Designing a nanobody against a hemerythrin-like domain from Burkholderiales

The surface this nanobody covers is a wall of helices. It is greasy in the middle, with valines, a methionine, a leucine and a tryptophan, and ringed by charged and polar side chains: glutamates, glutamines, a lysine and an arginine. A good partner has to fill the greasy ground and answer the charges around it. The target is a hemerythrin-like domain-containing protein from Burkholderiales. Both the structures and the binding outcomes described here are computed, not measured. Residues are counted sequentially along each chain shown, not by an antibody numbering scheme.

Target: MMTLSWSDSLTLGVPVLDRMHREFVQRLARVQDADNEHLEPAWRALVEHAAEVFGAEDEWMQATGHAGAASHRSKHHVVLEVMREGLLQAGEGRLLQVREMARQLGSWFVHHVQTLDAALALHLRNTGVDQADSARQVTSSHGPPERILQPVP

Starting nanobody: QVQLVETGGGSVQAGDSLTLSCAASERLDNGVAVGWYRQVPGKEREPVAALWVEIGFANYADSVEGRFTISRDNAKNTMYLRMSSLKPEDTAVYYCAARPLDDDGEPQYYWGQGTQVTVSS

In silico complex, binder last:
Amino acid sequence: MMTLSWSDSLTLGVPVLDRMHREFVQRLARVQDADNEHLEPAWRALVEHAAEVFGAEDEWMQATGHAGAASHRSKHHVVLEVMREGLLQAGEGRLLQVREMARQLGSWFVHHVQTLDAALALHLRNTGVDQADSARQVTSSHGPPERILQPVP
Amino acid sequence: QVQLVETGGGSVQAGDSLTLSCAASERLDNGVAVGWYRQVPGKEREPVAALWVEIGFANYADSVEGRFTISRDNAKNTMYLRMSSLKPEDTAVYYCAARPLDDDGEPQYYWGQGTQVTVSS
């Protein structure tokens, strides 16, 4: 997938989720359109938004007892670690790596929304939870960036 | 316990290609990352290539970028390192590694026993 754009296939029918996912798509598009000078700040903005989206979804799953919460949360953790590695690579001047990461992230996002987030959206509607009042208290797990590849122990 | 077994090492001439394989006893498609490291005697083990499992993103050490390619075959539960344009400096014991999915700790890797690659000038 070379460029991700919003489509009805990404709409889940939960307004707060749909709003956050639309912003994700917009920020990913800005990364894809960025020249080399603007790539790192665009990527940073995307990483910050992803942390907010994943944090909100994780909190809602935990608060509502979603059966798939543990597996879903683990996928968020791994993807965010990869995205934070992309920030380090951008700072090291490895811009082609960041662009390839952005391309792969687009494909991942579509699949993730249509599978795990769709299940979450159904769960939220079945529990009757409307997240309008509490959606903005998204936790941010701002631990230091962590390199996935490290020297041997 | 993940067991990793490297195969495909050997002796080749500078400029040759060689493909290493790493068979895993457990699924590679549900962990954090898989990768290849190498060690020259008397030096620290160094990263060569990594593949993030969830997104499928790969990155490489500067010294091998453009020459080496990491990949995997989920049906065979095996990952590969295709090495081309080999140089004497690539002579090392090559180890595959896997980082399992966990939720909180320091990164931990499981290692294979290694396979020797020797590149003669």

In the starting model, the second binding loop (CDR2) does much of the work. The binder's Trp52 lies against the target's Val82, Glu85 and Ile148, Ile55 meets Val79, Val82 and Gln104, and Phe57 covers Gln97, Glu100 and Met101. Glu54 forms a salt bridge with the target's Lys75 and a hydrogen bond with Trp108. In the third loop (CDR3), Arg99 pairs with the target's Glu81 and Leu101 rests on Ser74. Several framework residues touch the target's tail, around Leu149 to Val152.

1. The first variant changes three CDR2 residues: isoleucine in place of Ala50, isoleucine in place of Trp52 and glutamine in place of Gly56. Together they are predicted to be very harmful, so the starting design remains the parent. Ala50 had met the target's Leu149, Trp52 had covered Val82, Glu85 and Ile148, and Gly56 had only grazed Gln104. The model finds no placement it trusts for the variant, so there are no new contacts to read. Losing the broad aromatic ring at 52 may contribute.

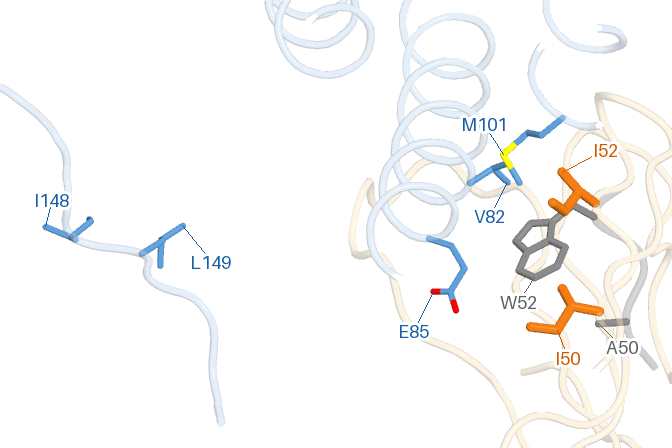
Isoleucine in place of Trp52 and Ala50, near the target's Val82, Glu85, Met101, Ile148 and Leu149, with old side chains gray, new ones orange and the target's blue. The close-ups each come from a single predicted structure, whose polar contacts are dashed; the discussion ignores those that don't recur across predictions.

2. Next come tyrosine in place of Trp52 and leucine in place of Phe57, both in CDR2. Computed binding goes up, and this variant becomes the parent. Tyr52 still lies against the target's Val82 and Ile148 but gives up Glu85. Leu57 keeps Glu100 and Met101, and trades Gln97 for Gln104. Leucine's flexible, greasy side chain may suit Met101 well, though the pair was only tested together.

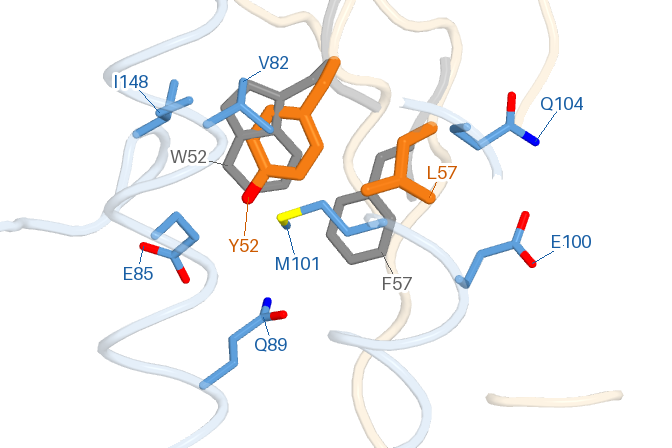
Tyrosine in place of Trp52 and leucine in place of Phe57, near the target's Val82, Glu85, Gln89, Glu100, Met101, Gln104 and Ile148.

3. This variant puts asparagine in place of Gly56 in CDR2 and tyrosine in place of Gly105 in CDR3. The two mutations are predicted to improve binding, and they are carried forward. Yet the new side chains show little: Asn56 only brushes the target's Gln104, as glycine did, and Tyr105 has no steady contact. The one clear gain is a hydrogen bond from the backbone of the binder's Ala58 to Gln97. That hardly accounts for the result.

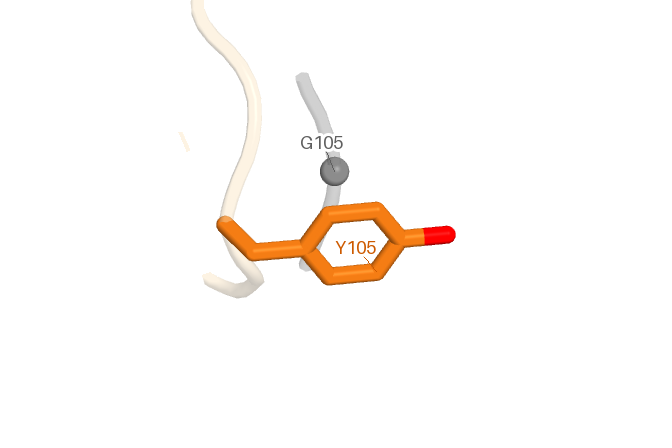
Tyrosine in place of Gly105, with the old binder laid onto the new pose and no target residue close enough to be drawn.

4. Here tyrosine stands in place of Leu57 in CDR2, and lysine in place of Arg99 in CDR3. A loss is predicted, and the parent stays. Tyr57 actually reaches further than leucine: it keeps the target's Glu100 and Met101, adds Val82, and hydrogen-bonds to Gln89 and Gln97. Ile55 also gains Gln104 and Leu105. Against that, Lys99 drops the salt bridge that Arg99 made with Glu81, and Val32 leaves Val78. The missing charge pair may be part of the cost, but the two mutations cannot be separated.

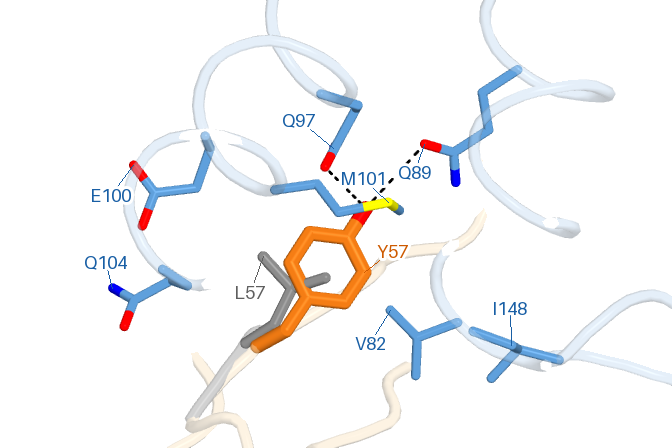
Tyrosine in place of Leu57, near the target's Val82, Gln89, Gln97, Glu100, Met101, Gln104 and Ile148.

5. Three mutations go into the same parent: tyrosine in place of Leu57, threonine in place of Ala58 and lysine in place of Arg99. The set is expected to hurt binding, and it is dropped. This time Lys99 does hold the salt bridge with the target's Glu81, so keeping that pair is not enough to rescue the variant. Tyr57 touches Glu100 and Met101 and hydrogen-bonds to Gln89. Thr58 loses the backbone hydrogen bond to Gln97, a plausible part of the cost, and Trp111 lets go of Val152.

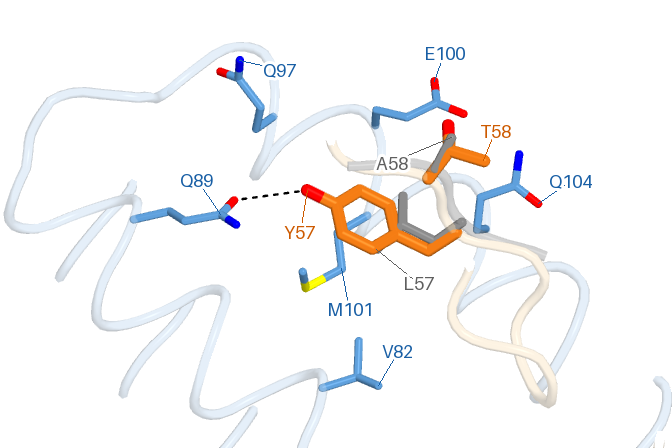
Tyrosine in place of Leu57 and threonine in place of Ala58, near the target's Val82, Gln89, Gln97, Glu100, Met101 and Gln104.

6. Isoleucine in place of Leu28, in the first loop (CDR1), is joined by proline in place of Asp103 in CDR3. Computed binding goes down, and the parent is unchanged. Residue 28 has no steady target contact before or after. Asp103 had sat lightly by the target's Arg73 and Ser74, while Pro103 rests on His77. Leu101 gains Val78 as Val32 loses it. Giving up a negative charge near Arg73 may matter here.

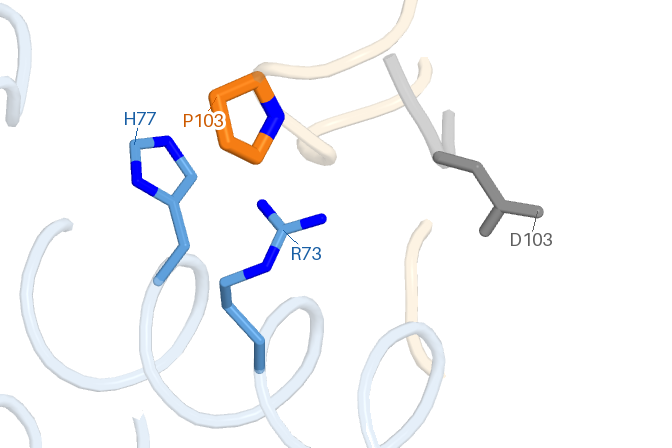
Proline in place of Asp103, near the target's Arg73 and His77, with the old binder laid onto the new pose.

7. The next variant carries leucine in place of Gly31 in CDR1 and tryptophan in place of Pro100 in CDR3. The pair is predicted to be very helpful, and it becomes the parent. Leu31 merely grazes the target's Val78, and Trp100 has no steady contact at all. Instead, the whole pose shifts: Val32 now reaches Glu81, and Tyr52 lies against Glu85 and hydrogen-bonds to Gln89. The Ala58 backbone bond to Gln97 and a salt bridge from Asp62 to Arg94 are lost. Better use of Tyr52, which can both pack and hydrogen-bond, may explain some of the gain.

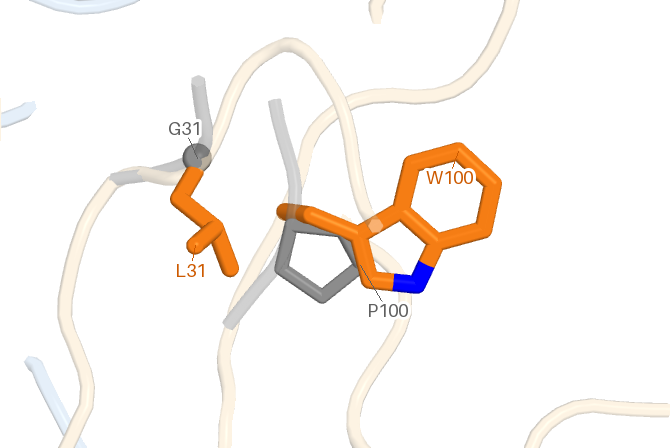
Leucine in place of Gly31 and tryptophan in place of Pro100, with the old binder laid onto the new pose and no target residue close enough to be drawn.

8. Phenylalanine in place of Val32 (CDR1) is combined with lysine in place of Asp104 and histidine in place of Tyr109 (both CDR3). The combination is predicted to impair binding, and the parent holds. Phe32 keeps the target's Val78 and Glu81 and adds Val82. Lys104, like the aspartate before it, has no steady contact, and His109 loses a faint touch on Ile148. Meanwhile Arg99 loses its salt bridge with Glu81, which may outweigh the extra greasy contact.

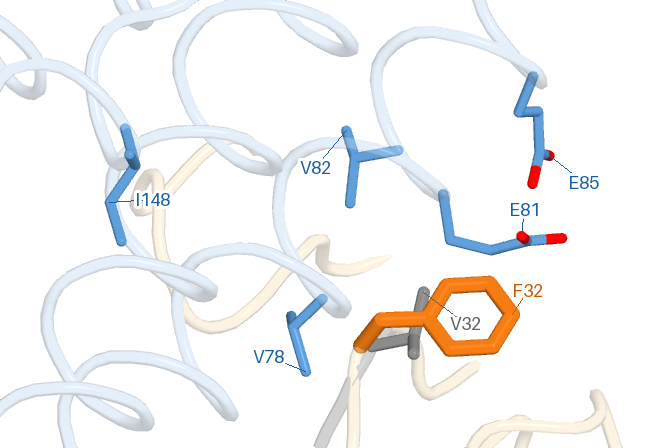
Phenylalanine in place of Val32, near the target's Val78, Glu81, Val82, Glu85 and Ile148.

9. Threonine in place of Asn30 (CDR1) and histidine in place of Tyr105 (CDR3) make up this variant. The two are predicted to be harmful, and neither is kept. Thr30 has the same light touches on the target's Ser74 and Val78 as asparagine. In the current parent, Tyr105 lies over Arg73, Ser74 and His77 and hydrogen-bonds to Arg73. His105 gives up Ser74 and that bond, gaining one to His77 as the pose shifts. Histidine can carry a positive charge, which would sit poorly beside Arg73.

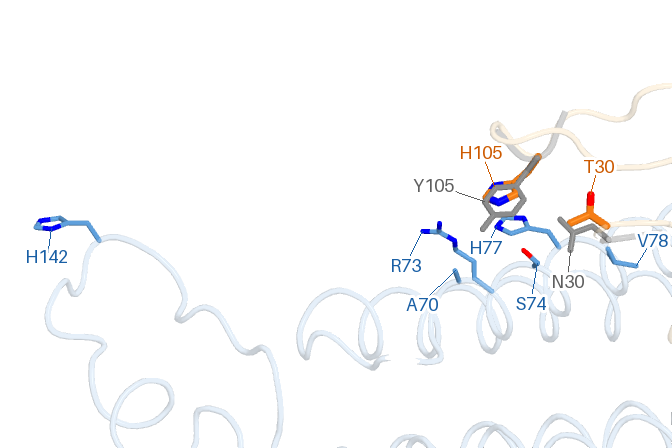
Histidine in place of Tyr105 and threonine in place of Asn30, near the target's Ala70, Arg73, Ser74, His77, Val78 and His142.

10. Aspartate replaces Ala33 in CDR1, and glutamine replaces Tyr109 in CDR3. The change is predicted to be harmless, with binding about the same, and the parent keeps its place. Asp33 brings a negative charge near the target's Glu85, where alanine had no steady contact. Gln109 loses tyrosine's faint touch on Ile148. Neither seems to matter much, perhaps because the parent leaned so little on either residue.

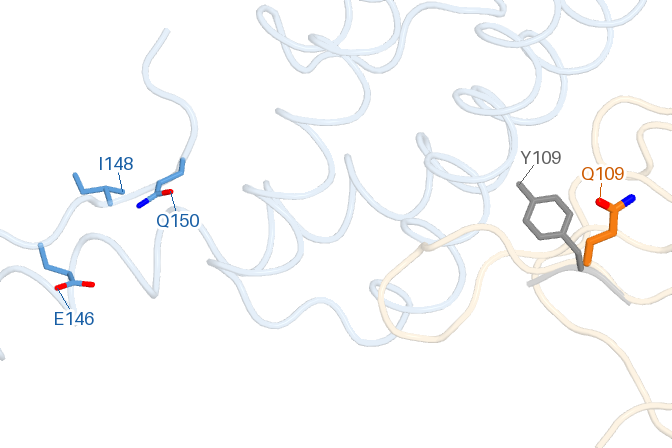
Glutamine in place of Tyr109, near the target's Glu146, Ile148 and Gln150.

11. Three mutations seen before now meet in the newer parent: isoleucine in place of Leu28, lysine in place of Arg99 and proline in place of Asp103. A gain is predicted, and the variant becomes the parent. Lys99 lies against the target's Glu81 and forms salt bridges with both Glu81 and Glu85, where arginine paired with Glu81 alone. A positive charge shared between two glutamates is a likely reason. Ile28 and Pro103 have no steady contact, and Tyr105 loses Ser74, so the share due to each mutation stays open.

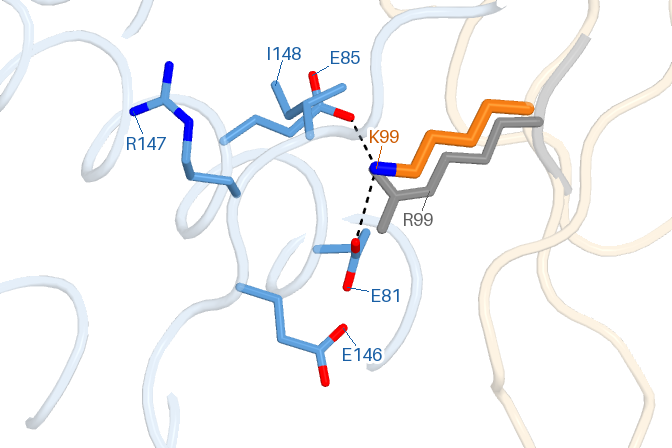
Lysine in place of Arg99, near the target's Glu81, Glu85, Glu146, Arg147 and Ile148.

12. One mutation falls in each loop: serine in place of Val32, tyrosine in place of Asn59 and lysine in place of Leu101. Computed binding goes down sharply, and the parent remains. Ser32 keeps the target's Val78 but loses Glu81, while Tyr59 keeps Gln97 and adds Gln89. Leu101 had covered His77, Val78 and Glu81; Lys101 instead sits near Lys75, a like charge that probably repels it. The pose shifts, and Tyr52 loses its packing and hydrogen bond with Glu85.

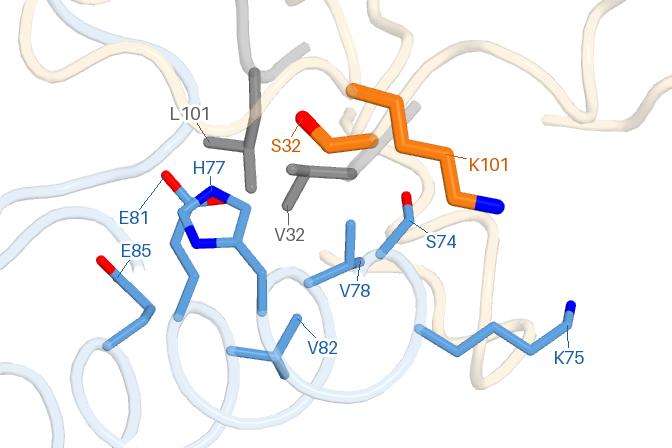
Lysine in place of Leu101 and serine in place of Val32, near the target's Ser74, Lys75, His77, Val78, Glu81, Val82 and Glu85.

13. This variant has asparagine in place of Val32 in CDR1 and tyrosine in place of Glu54 in CDR2. A large loss is predicted, and the parent stands. Val32 had covered the target's Val78 and Glu81. Glu54 had paired with Lys75, hydrogen-bonded to Trp108 and rested on Val79. No trustworthy pose emerges for the variant, so its contacts cannot be compared. Tyrosine does lack the negative charge that answers Lys75, a likely part of the trouble.

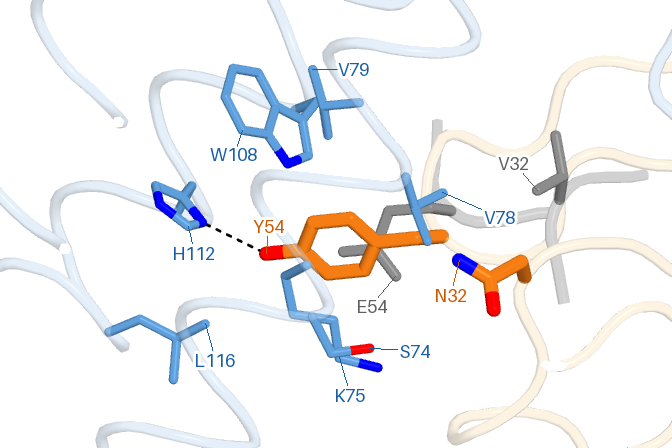
Tyrosine in place of Glu54 and asparagine in place of Val32, near the target's Ser74, Lys75, Val78, Val79, Trp108, His112 and Leu116.

14. Serine goes in place of Leu57 in CDR2, and phenylalanine in place of Tyr105 in CDR3. Predicted binding is essentially unchanged, and the parent is kept. Ser57 holds on to the target's Gln104 but loses Glu100 and Met101. Phe105 gives up the hydrogen bond to Arg73, yet still covers Arg73 and His77 and adds Ser74. Elsewhere Tyr52 gains Met101, Ile55 gains Val79 and Asn59 hydrogen-bonds to Gln89. These gains may offset the losses.

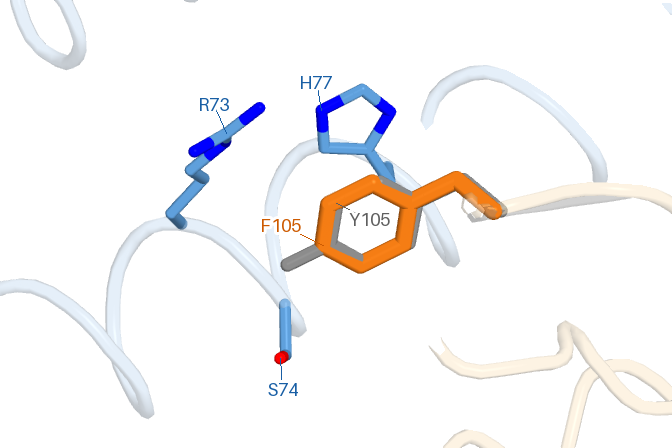
Phenylalanine in place of Tyr105, near the target's Arg73, Ser74 and His77.

15. Three CDR2 mutations come together: valine in place of Tyr52, valine in place of Leu57 and arginine in place of Asn59. They are predicted to hurt binding badly, and the parent is retained. Val52 keeps the target's Val82 and gains Ile148, but loses Glu85 and the hydrogen bonds to Glu85 and Gln89, which valine's side chain cannot make. Val57 gives up Glu100. Arg59 pairs with Glu85 but sits near the like charges of Arg94 and Arg147. The pose shifts towards the target's tail, and Glu54 loses Val79.

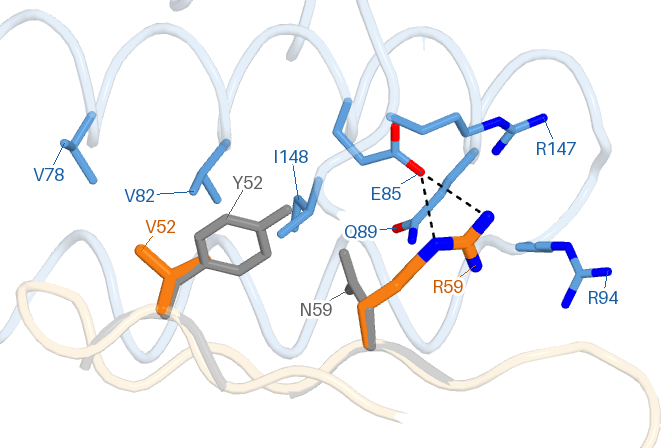
Arginine in place of Asn59 and valine in place of Tyr52, near the target's Val78, Val82, Glu85, Gln89, Arg94, Arg147 and Ile148, with the old binder laid onto the new pose.

The best design overall is the eleventh variant, which is predicted to bind far better than the starting nanobody.

Final nanobody: QVQLVETGGGSVQAGDSLTLSCAASERIDNLVAVGWYRQVPGKEREPVAALYVEINLANYADSVEGRFTISRDNAKNTMYLRMSSLKPEDTAVYYCAAKWLDPDYEPQYYWGQGTQVTVSS

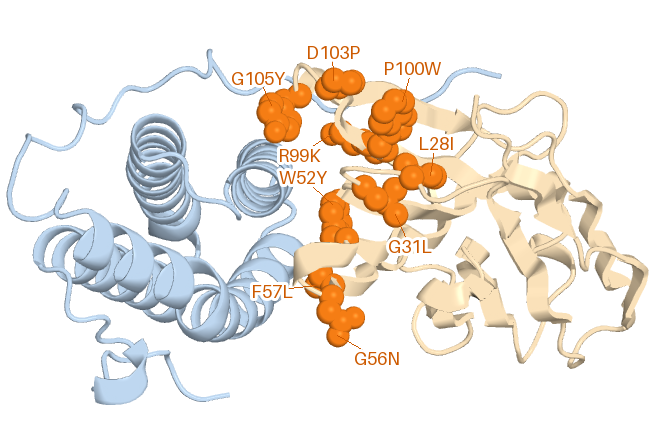
The whole final complex, with the target pale blue, the binder pale orange and the side chains that differ from the start shown as orange spheres.

What does this target want from a binder? The predictions favor a nanobody that settles on the helices. At position 52, they favor tyrosine, which covers Val82 and bonds with Glu85 and Gln89; isoleucine and valine both appeared in badly losing sets. Position 54 should stay negative to answer Lys75, and position 99 positive to face Glu81 and Glu85. Lysine at 99 did well only in the later parent, so its value seems to depend on the pose.

Greasy side chains belong at 32, 55 and 101, over the valine-rich middle. Valine at 32 outlasted phenylalanine, serine and asparagine, though always in mixed sets, and Ile55 was never varied. Position 57 is more forgiving: leucine serves well, serine came in a neutral pair, and tyrosine lost twice in company. At 105, a flat, uncharged aromatic ring looks best, with tyrosine and phenylalanine close to equal and histidine worse.

Avoid new positive charge near Lys75, Arg94 or Arg147, and do not count contacts alone, since variants with added contacts still lost. Finally, the changes at 28, 31, 56, 100 and 103 came with predicted gains but touch the target little or not at all. Their individual value remains unknown.